# Antibody side chains at the surface of a Bacillus DUF3903 protein

The site on this Bacillus DUF3903 domain-containing protein posed a problem of mixed chemistry. Its helix, strands and loop set hydrophobic side chains among charged and polar ones, so an antibody Fv had to cover the former without leaving the latter short of partners. All structures and binding effects described here were predicted, not measured.

Target: MIHRYEIEFSIMYGGKVTNLQSTIIPASSLEEANEKLQSEVKRRLGTCRVKIDTASLCSSEDGRYIIEPK

Starting Fv: VH: QVQLVQSGAEVKKPGASVKVSCKASGYNFTLFNIHWVRQAPGQGLEWMGRINPNFDDTKYAPRLQDRVTMTRDTSTSTVYMELSSLRSEDTAVYYCASLLIPSDYWGQGTTVTVSS VL: DVVMTQSPLSLPVTLGQPASISCKSSQSLLGSNGKNYLNWFQQRPGQSPRRLIYQASNRAPGVPDRFSGSGSGTDFTLKISRVEAEDVGVYYCLQRFNGSYLFGQGTRLEIK

Co-folded model of the target and the binder:
């Protein structure tokens, strides 16, 4: 039900694009993980856009699946 | 606003342990890693490790991995760094940090003094 | 083991003049995606560190354009085109690889 999503992303802020950075987000779907990430980054920075580069579903401690972002 | 507030200064003897706390507020505590960095007097910065608070997922600097433990308490939005078998060279200011480009936030630092 | 080496360790500079700081890694910081995982941080006296440069050459928001970063692989440079009084402090390179971080030993910049 709750999965681990390791997300690599960049942020468009102030006309610039940040480096790729990553975090692990608990969610029931990639859509929910994306919504959590977008909401929190926007809360910290205000006007910005988060671009997801890759997302991985961690189904085991060392197992990962690549999920194409929408 | 995002804040990281650390516990107060500590004085310890060699061989003891120290546990420094870092309380987060102003954001979803479980979404991002918290890093620990220390700085000995007159010396540079040393990365100690990081914790992802949601999964209790940790990664430690190889030089410290036998002595450092990072934990969290999600009910109080607090992470902890414990360093055991203290030596005089562990005398330093210890910082916690949320490193999310471009919104990096640092705690105020905690001085730990190890002296006989 | 991986080693980060900065030079010089002490850098006295006349106000208004350029400054240049080198960082060398014993291991290539060039990722498989063609990006260098190298950052520069500034620590002013009595303050927590602040990010200046990420991905070797990109300025963090709010960082003046007199700061620039360059380099690839193992050799990186931070430049300040015209040093101002507020630039006094210690500058660190920071590498990120395999989820770990390692700081250079720092370069102390002072106005002479």
């Amino acid at each position: 039900m709750i999965h681990r999503y390791e997300i690599e992303f960049s942020i468009m802020y102030g006309g610039k694009v940040t480096n790729l950075q990553s975090t692990i987000i608990p969610a029931s779907s990639l859509e929910e993980a994306n919504e959590k990430l977008q909401s929190e980054v926007k809360r910290r920075l205000g006007t910005c856009r988060v671009k997801i580069d890759t997302a991985s579903l961690c189904s085991s401690e060392d197992g990962r699946y690549i999920i194409e972002p929408k | 606003q995002v804040q990281l507030v650390q516990s107060g200064a500590e004085v310890k003897k060699p061989g003891a342990s120290v546990k420094v706390s870092c309380k987060a507020s102003g954001y979803n505590f479980t979404l991002f890693n918290i890093h620990w960095v220390r700085q000995a007097p007159g010396q540079g910065l040393e990365w100690m490790g990081r914790i992802n608070p949601n999964f209790d997922d940790t990664k430690y600097a190889p030089r410290l991995q036998d002595r450092v433990t990072m934990t969290r308490d999600t009910s109080t939005s607090t992470v902890y760094m414990e360093l055991s078998s203290l030596r005089s060279e562990d005398t330093a200011v210890y910082y916690c940090a949320s490193l999310l480009i471009p919104s990096d936030y640092w705690g105020q630092g905690t001085t730990v003094t190890v002296s006989s | 083991d991986v080693v980060m080496t900065q030079s010089p360790l002490s850098l006295p500079v006349t106000l208004g003049q350029p400054a240049s700081i080198s960082c060398k890694s014993s291991q290539s910081l060039l990722g498989s995606n063609g990006k260098n995982y190298l950052n520069w941080f500034q620590q002013r006296p009595g303050q927590s560190p602040r990010r200046l440069i990420y991905q070797a050459s990109n300025r963090a928001p709010g960082v003046p354009d007199r700061f620039s970063g360059s380099g690839s692989g193992t050799d990186f440079t931070l430049k300040i085109s015209r040093v101002e009084a507020e630039d006094v402090g210690v500058y660190y390179c920071l590498q990120r690889f395999n989820g770990s971080y390692l700081f250079g030993q720092g370069t102390r910049l002072e106005i002479k």

Numbering runs sequentially along each chain. Antibody residues are marked heavy or light, and unmarked residues belong to the target. Each variant was compared with the parent sequence, the best design at that point. The starting Fv had no reliable pose.

## The heavy-chain loops

The predicted effect of heavy N54V on binding was roughly neutral. It replaced a CDR-H2 amide with a small hydrophobic group, but neither version docked convincingly, and the parent stayed.

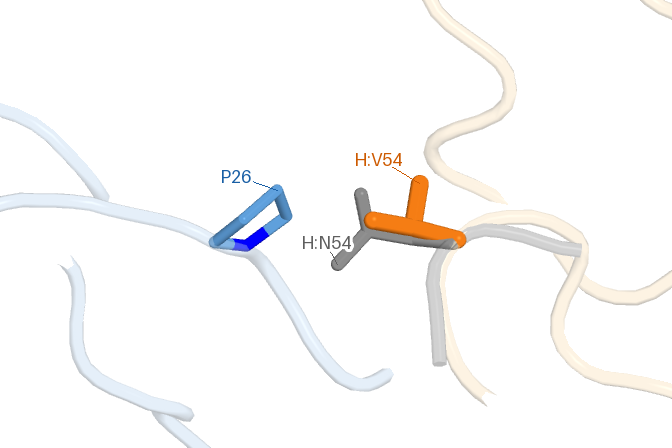
Heavy N54V is shown with target P26, with the old side chain gray, the new one orange and target residues blue. In every panel, a dashed line is a polar contact in that particular model; the text goes by what most predictions agree on, which may be fewer bonds.

For heavy L31N, heavy L100V and light F97Q, the prediction was a setback. Hydrophobic bulk was removed from CDR-H1, H3 and L3, though no dependable contacts existed to explain the result.

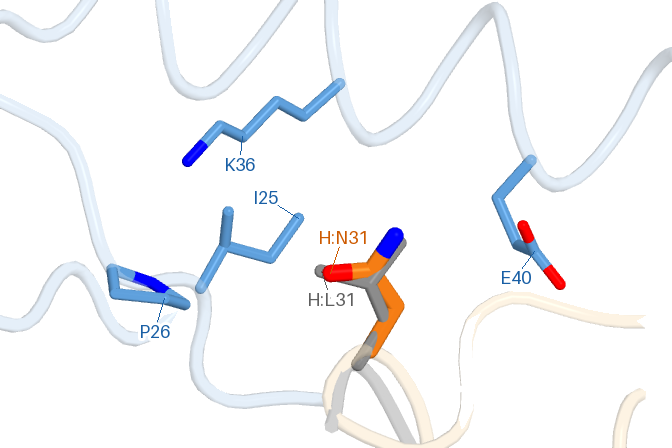
Heavy L31N is shown with target I25, P26, K36 and E40.

According to the model, heavy F32D, heavy N54S and light P61A likely diminished binding. An aromatic ring in CDR-H1 became an acid and two other residues shrank. The pose remained uncertain.

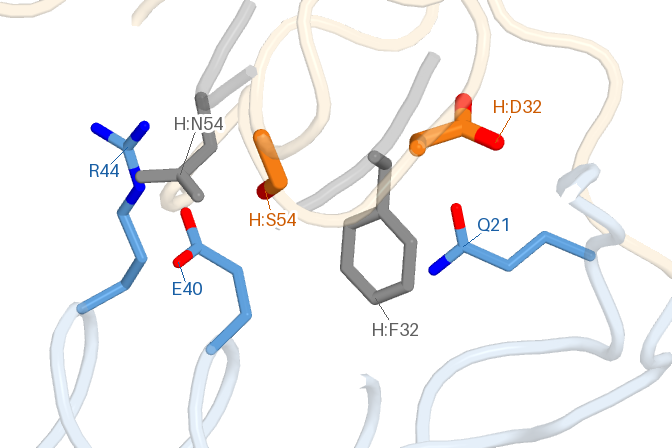
Heavy F32D and N54S are shown with target Q21, E40 and R44, the old binder laid onto the new pose.

The computed effect of heavy L31Y, L100P and S103H was negative. These put rings into CDR-H1 and H3, again without a trustworthy pose to interpret.

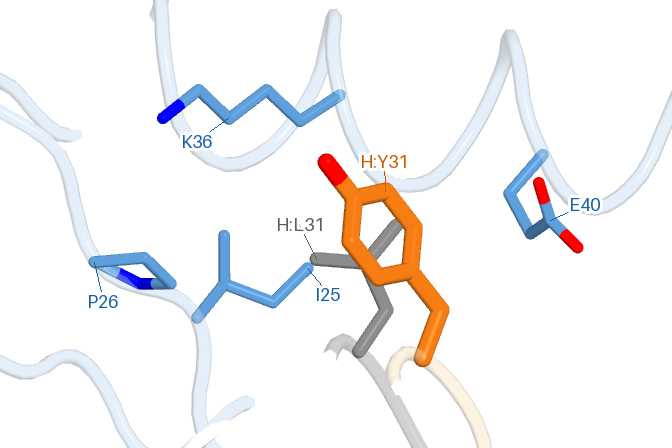
Heavy L31Y is shown with target I25, P26, K36 and E40.

Heavy I101E was predicted to be a large improvement, and it became the parent sequence. A confident pose appeared, in which this CDR-H3 glutamate lay against T18, hydrogen-bonded to the N19 backbone and used its own backbone to bond with Q21. A carboxylate can accept hydrogen bonds where isoleucine's side chain cannot, which probably helped locate the loop on this polar stretch.

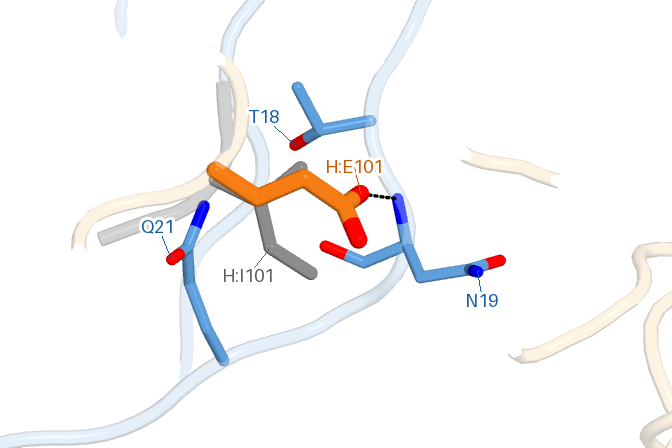
Heavy I101E is shown with target T18, N19 and Q21.

## The helix and neighboring strands

In the model, heavy F32H, N54R and Y105F likely weakened binding greatly. The pose became unreliable. In the parent, heavy F32 had packed against T23, L37, E40 and R44, heavy N54 had bonded to the I24 backbone and touched P26, and heavy Y105 had rested on R44. A more polar ring at heavy 32 or a long cation at heavy 54 could have been responsible.

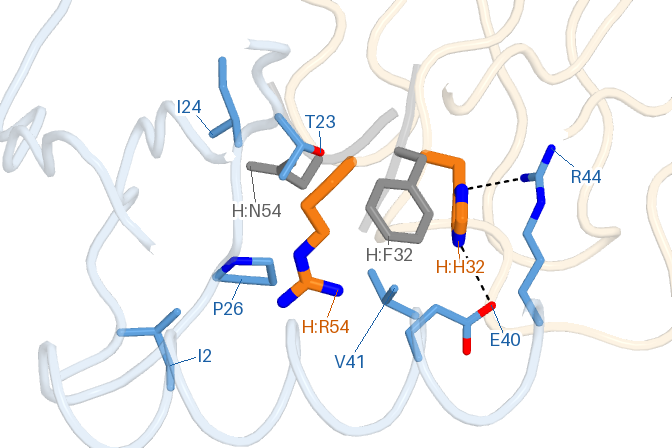
Heavy F32H and N54R are shown with target I2, T23, I24, P26, E40, V41 and R44.

The expected effect of heavy F32T, D57E and L100I was strongly negative. No convincing pose survived. Heavy D57 had only grazed I24, whereas heavy L100 had contacted F9, I11 and R44. Threonine could hardly fill the space of the heavy F32 ring, a plausible but unisolated cause.

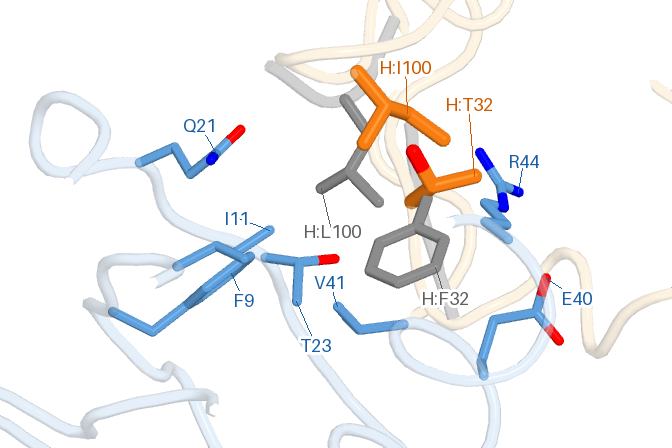
Heavy F32T and L100I are shown with target F9, I11, Q21, T23, E40, V41 and R44, the variant laid onto the earlier pose.

Heavy L31Y, heavy L100A and light N58K came out as a large predicted setback. Docking was again uncertain. Heavy L31 had fitted against I25, K36 and E40, where tyrosine may have been too bulky. Alanine shortened the reach toward F9, and the new lysine brought a like charge to a position that had touched K16.

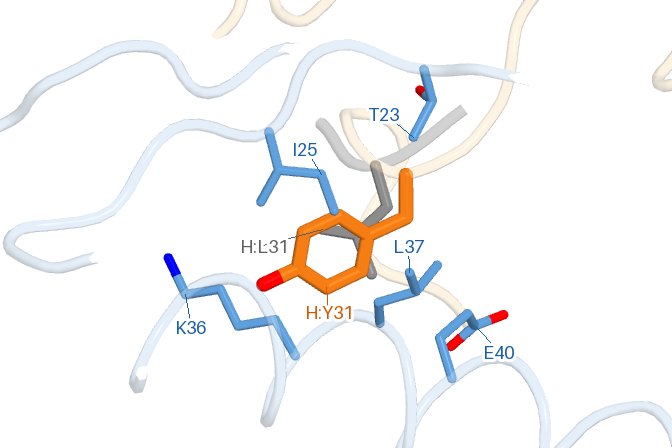
Heavy L31Y is shown with target T23, I25, K36, L37 and E40, the variant laid onto the earlier pose.

The model indicated that heavy L100V, heavy Y105F and light K35R likely enhanced binding, and all three entered the parent sequence. Heavy V100 retained only the F9 contact, and heavy F105 still lay on R44 without a hydroxyl. In CDR-L1, lysine had scarcely reached N19, but light R35 packed on V17 and N19 and bonded to N19 through its own backbone. That closer fit may have outweighed the loss of a hydrogen bond from light Q55 to N19, although no mutation was tested alone.

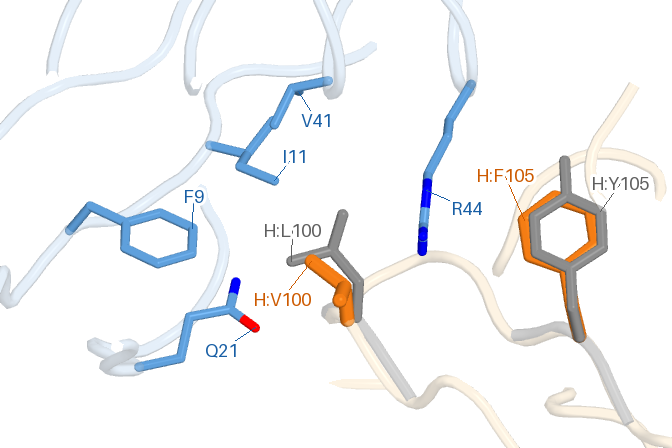
Heavy L100V and Y105F are shown with target F9, I11, Q21, V41 and R44.

## The loop and the strand edge

The computed effect of heavy N54D, light Y54F and light F97L was positive, and this variant became the parent. Heavy D54 kept the P26 contact and added a salt bridge to R4. Light F54, a framework residue, spread across Y13, K16, V17 and T18, where tyrosine had met only T18. Light 97 made no stable contact in either form. Elsewhere, heavy F55 reached C58, heavy P102 reached I11 and light Q55 reached T18. Charge pairing and a less polar ring were both plausible contributors.

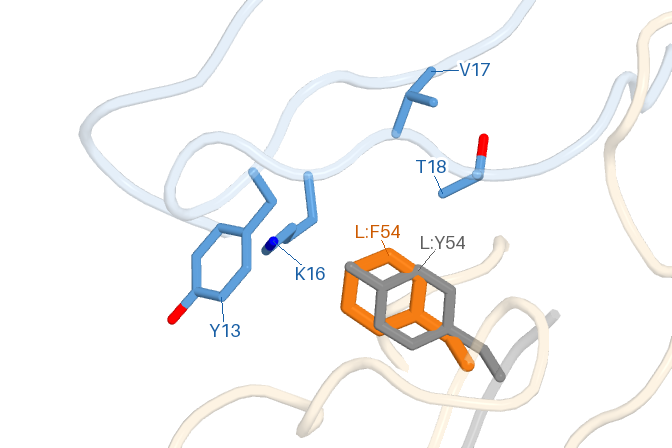
Light Y54F is shown with target Y13, K16, V17 and T18.

For heavy L31P, heavy N33G and light F54Y, the prediction was a major setback. Proline kept the backbone bond to T23 but lost I25 and K36, and glycine gave up faint contacts with S22 and T23. The restored light-chain tyrosine again touched only T18, suggesting that its hydroxyl suited this loop poorly. New packing by heavy F32 and V100 evidently did not compensate.

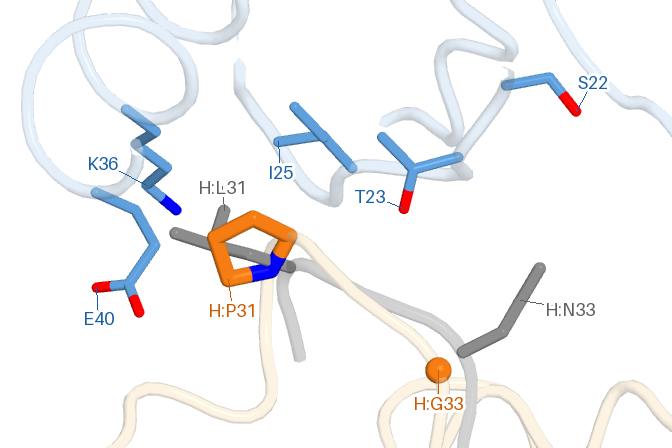
Heavy L31P and N33G are shown with target S22, T23, I25, K36 and E40.

By the model's account, heavy D54L, light R35Q and light P61Y likely reduced binding sharply. Leucine packed on I24 and P26 but forfeited the R4 salt bridge. Glutamine bonded to N19, yet lacked arginine's packing and its bond to the T18 backbone. Light 61 touched Y13 either way, while heavy N52 lost its bond to the I24 backbone. Either lost charge might have mattered.

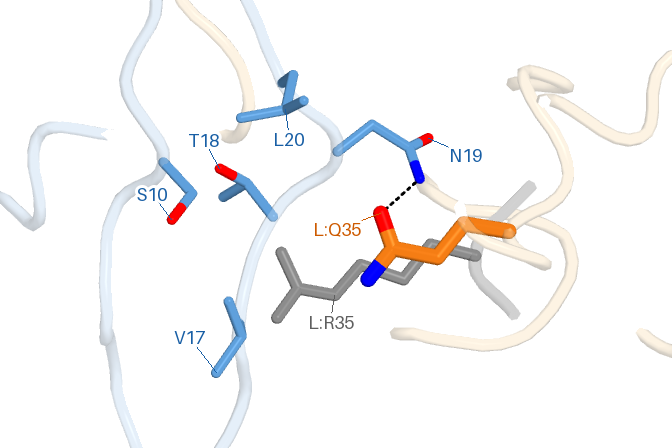
Light R35Q is shown with target S10, V17, T18, N19 and L20.

## Aromatic and polar contacts across the site

The predicted effect of heavy Y27S, heavy F32N and light A60M was severely negative. The variant had no dependable pose. Light A60 had only brushed Y13, so the likelier cause was removal of the heavy-chain rings that had covered the helix around E40.

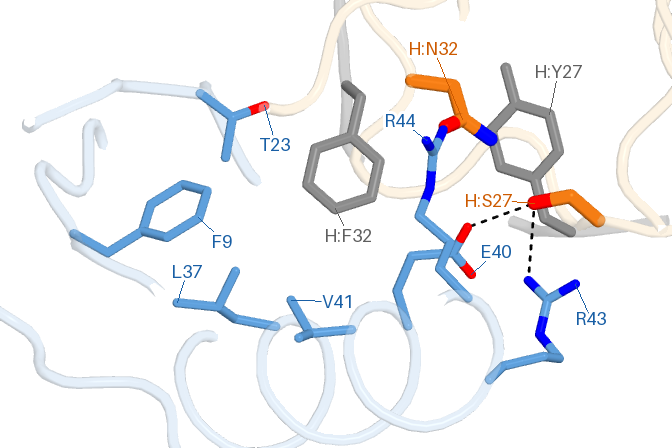
Heavy F32N and Y27S are shown with target F9, T23, L37, E40, V41, R43 and R44.

Heavy F55Y amounted to a neutral change in the prediction and was not kept. Both CDR-H2 rings packed on R4, I24 and C58, so the hydroxyl appeared to be tolerated without adding anything.

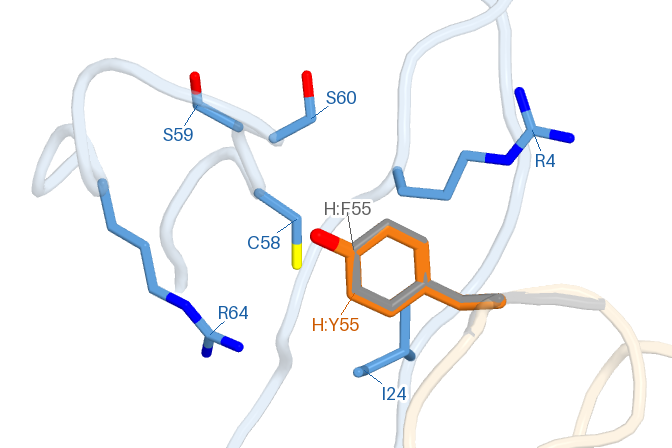
Heavy F55Y is shown with target R4, I24, C58, S59, S60 and R64.

The model suggested that light Y37F likely had little effect on binding, and the parent stayed. Either CDR-L1 ring lay against N19, implying that this hydroxyl was dispensable.

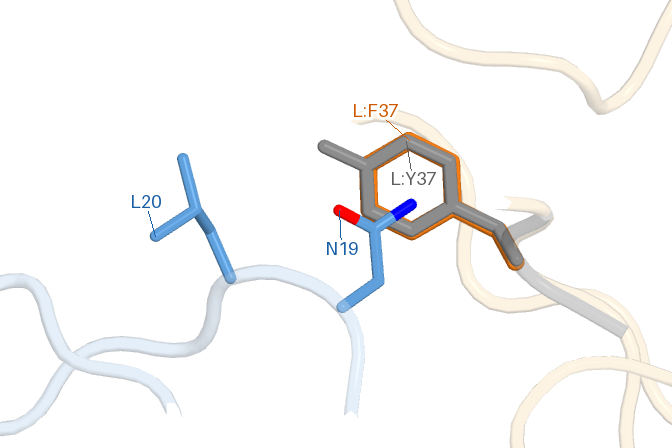
Light Y37F is shown with target N19 and L20.

The modelled effect of heavy Y27M, L31T and F32N was strongly negative. Methionine only skimmed E40, R43 and R44, and threonine held T23 and I25 but lost K36 and E40. Asparagine hydrogen-bonded to E40 and R44 while giving up the ring's packing on T23 and L37. Contacts with C58, I11 and V17 also disappeared elsewhere. The new polar bonds apparently could not replace hydrophobic coverage.

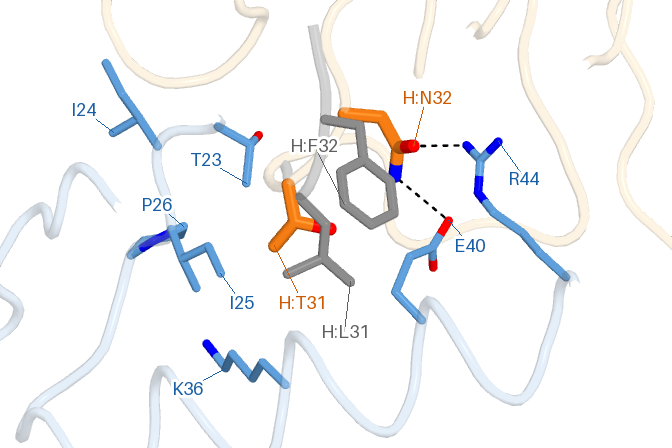
Heavy L31T and F32N are shown with target T23, I24, I25, P26, K36, E40 and R44.

For light N33S, the prediction was essentially no change, and it was not adopted. Serine preserved this CDR-L1 position's hydrogen bond to N19, so either small polar residue seemed adequate. Light Y37 gained a bond to N19, while light F54 lost V17 and light Q55 lost N19.

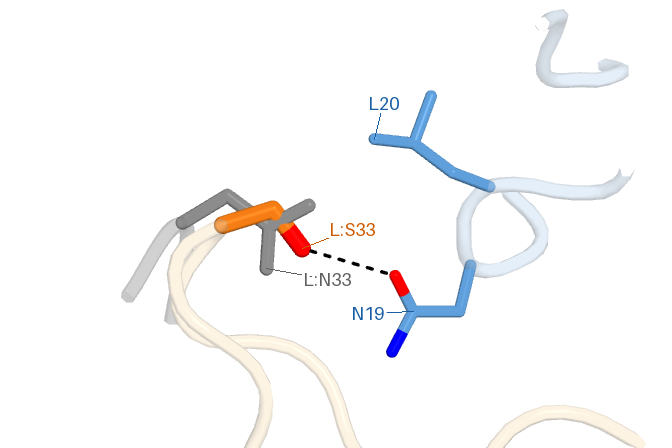
Light N33S is shown with target N19 and L20.

## The whole interface

The best design carried heavy N54D, L100V, I101E and Y105F with light K35R, Y54F and F97L. It had a confident pose and was predicted to bind far better than the start.

Final Fv: VH: QVQLVQSGAEVKKPGASVKVSCKASGYNFTLFNIHWVRQAPGQGLEWMGRINPDFDDTKYAPRLQDRVTMTRDTSTSTVYMELSSLRSEDTAVYYCASLVEPSDFWGQGTTVTVSS VL: DVVMTQSPLSLPVTLGQPASISCKSSQSLLGSNGRNYLNWFQQRPGQSPRRLIFQASNRAPGVPDRFSGSGSGTDFTLKISRVEAEDVGVYYCLQRLNGSYLFGQGTRLEIK

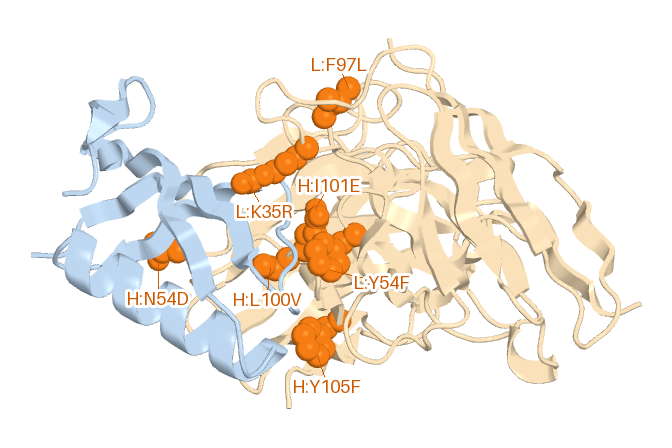
The final complex is shown with the target pale blue, the binder pale orange and side chains that differ from the start as orange spheres.

The predictions favored glutamate at heavy 101 beside T18 to Q21, the only gain traced to a single mutation. On the helix they favored hydrophobic coverage from heavy Y27, L31 and F32, with a ring at heavy 105 against R44. Every variant replacing heavy L31 or F32 fared worse, though always alongside other mutations.

Evidence from grouped mutations also favored an acid at heavy 54 facing R4, valine at heavy 100 against F9, arginine at light 35 along V17 to N19, and phenylalanine at light 54 across Y13 and K16 to T18. Heavy 55 and light 37 accepted either phenylalanine or tyrosine, and light 33 either asparagine or serine. The changes to avoid, on these predictions, were small or polar replacements for the CDR-H1 hydrophobic residues, loss of the charges at heavy 54 and light 35, and a hydroxyl on the light 54 ring.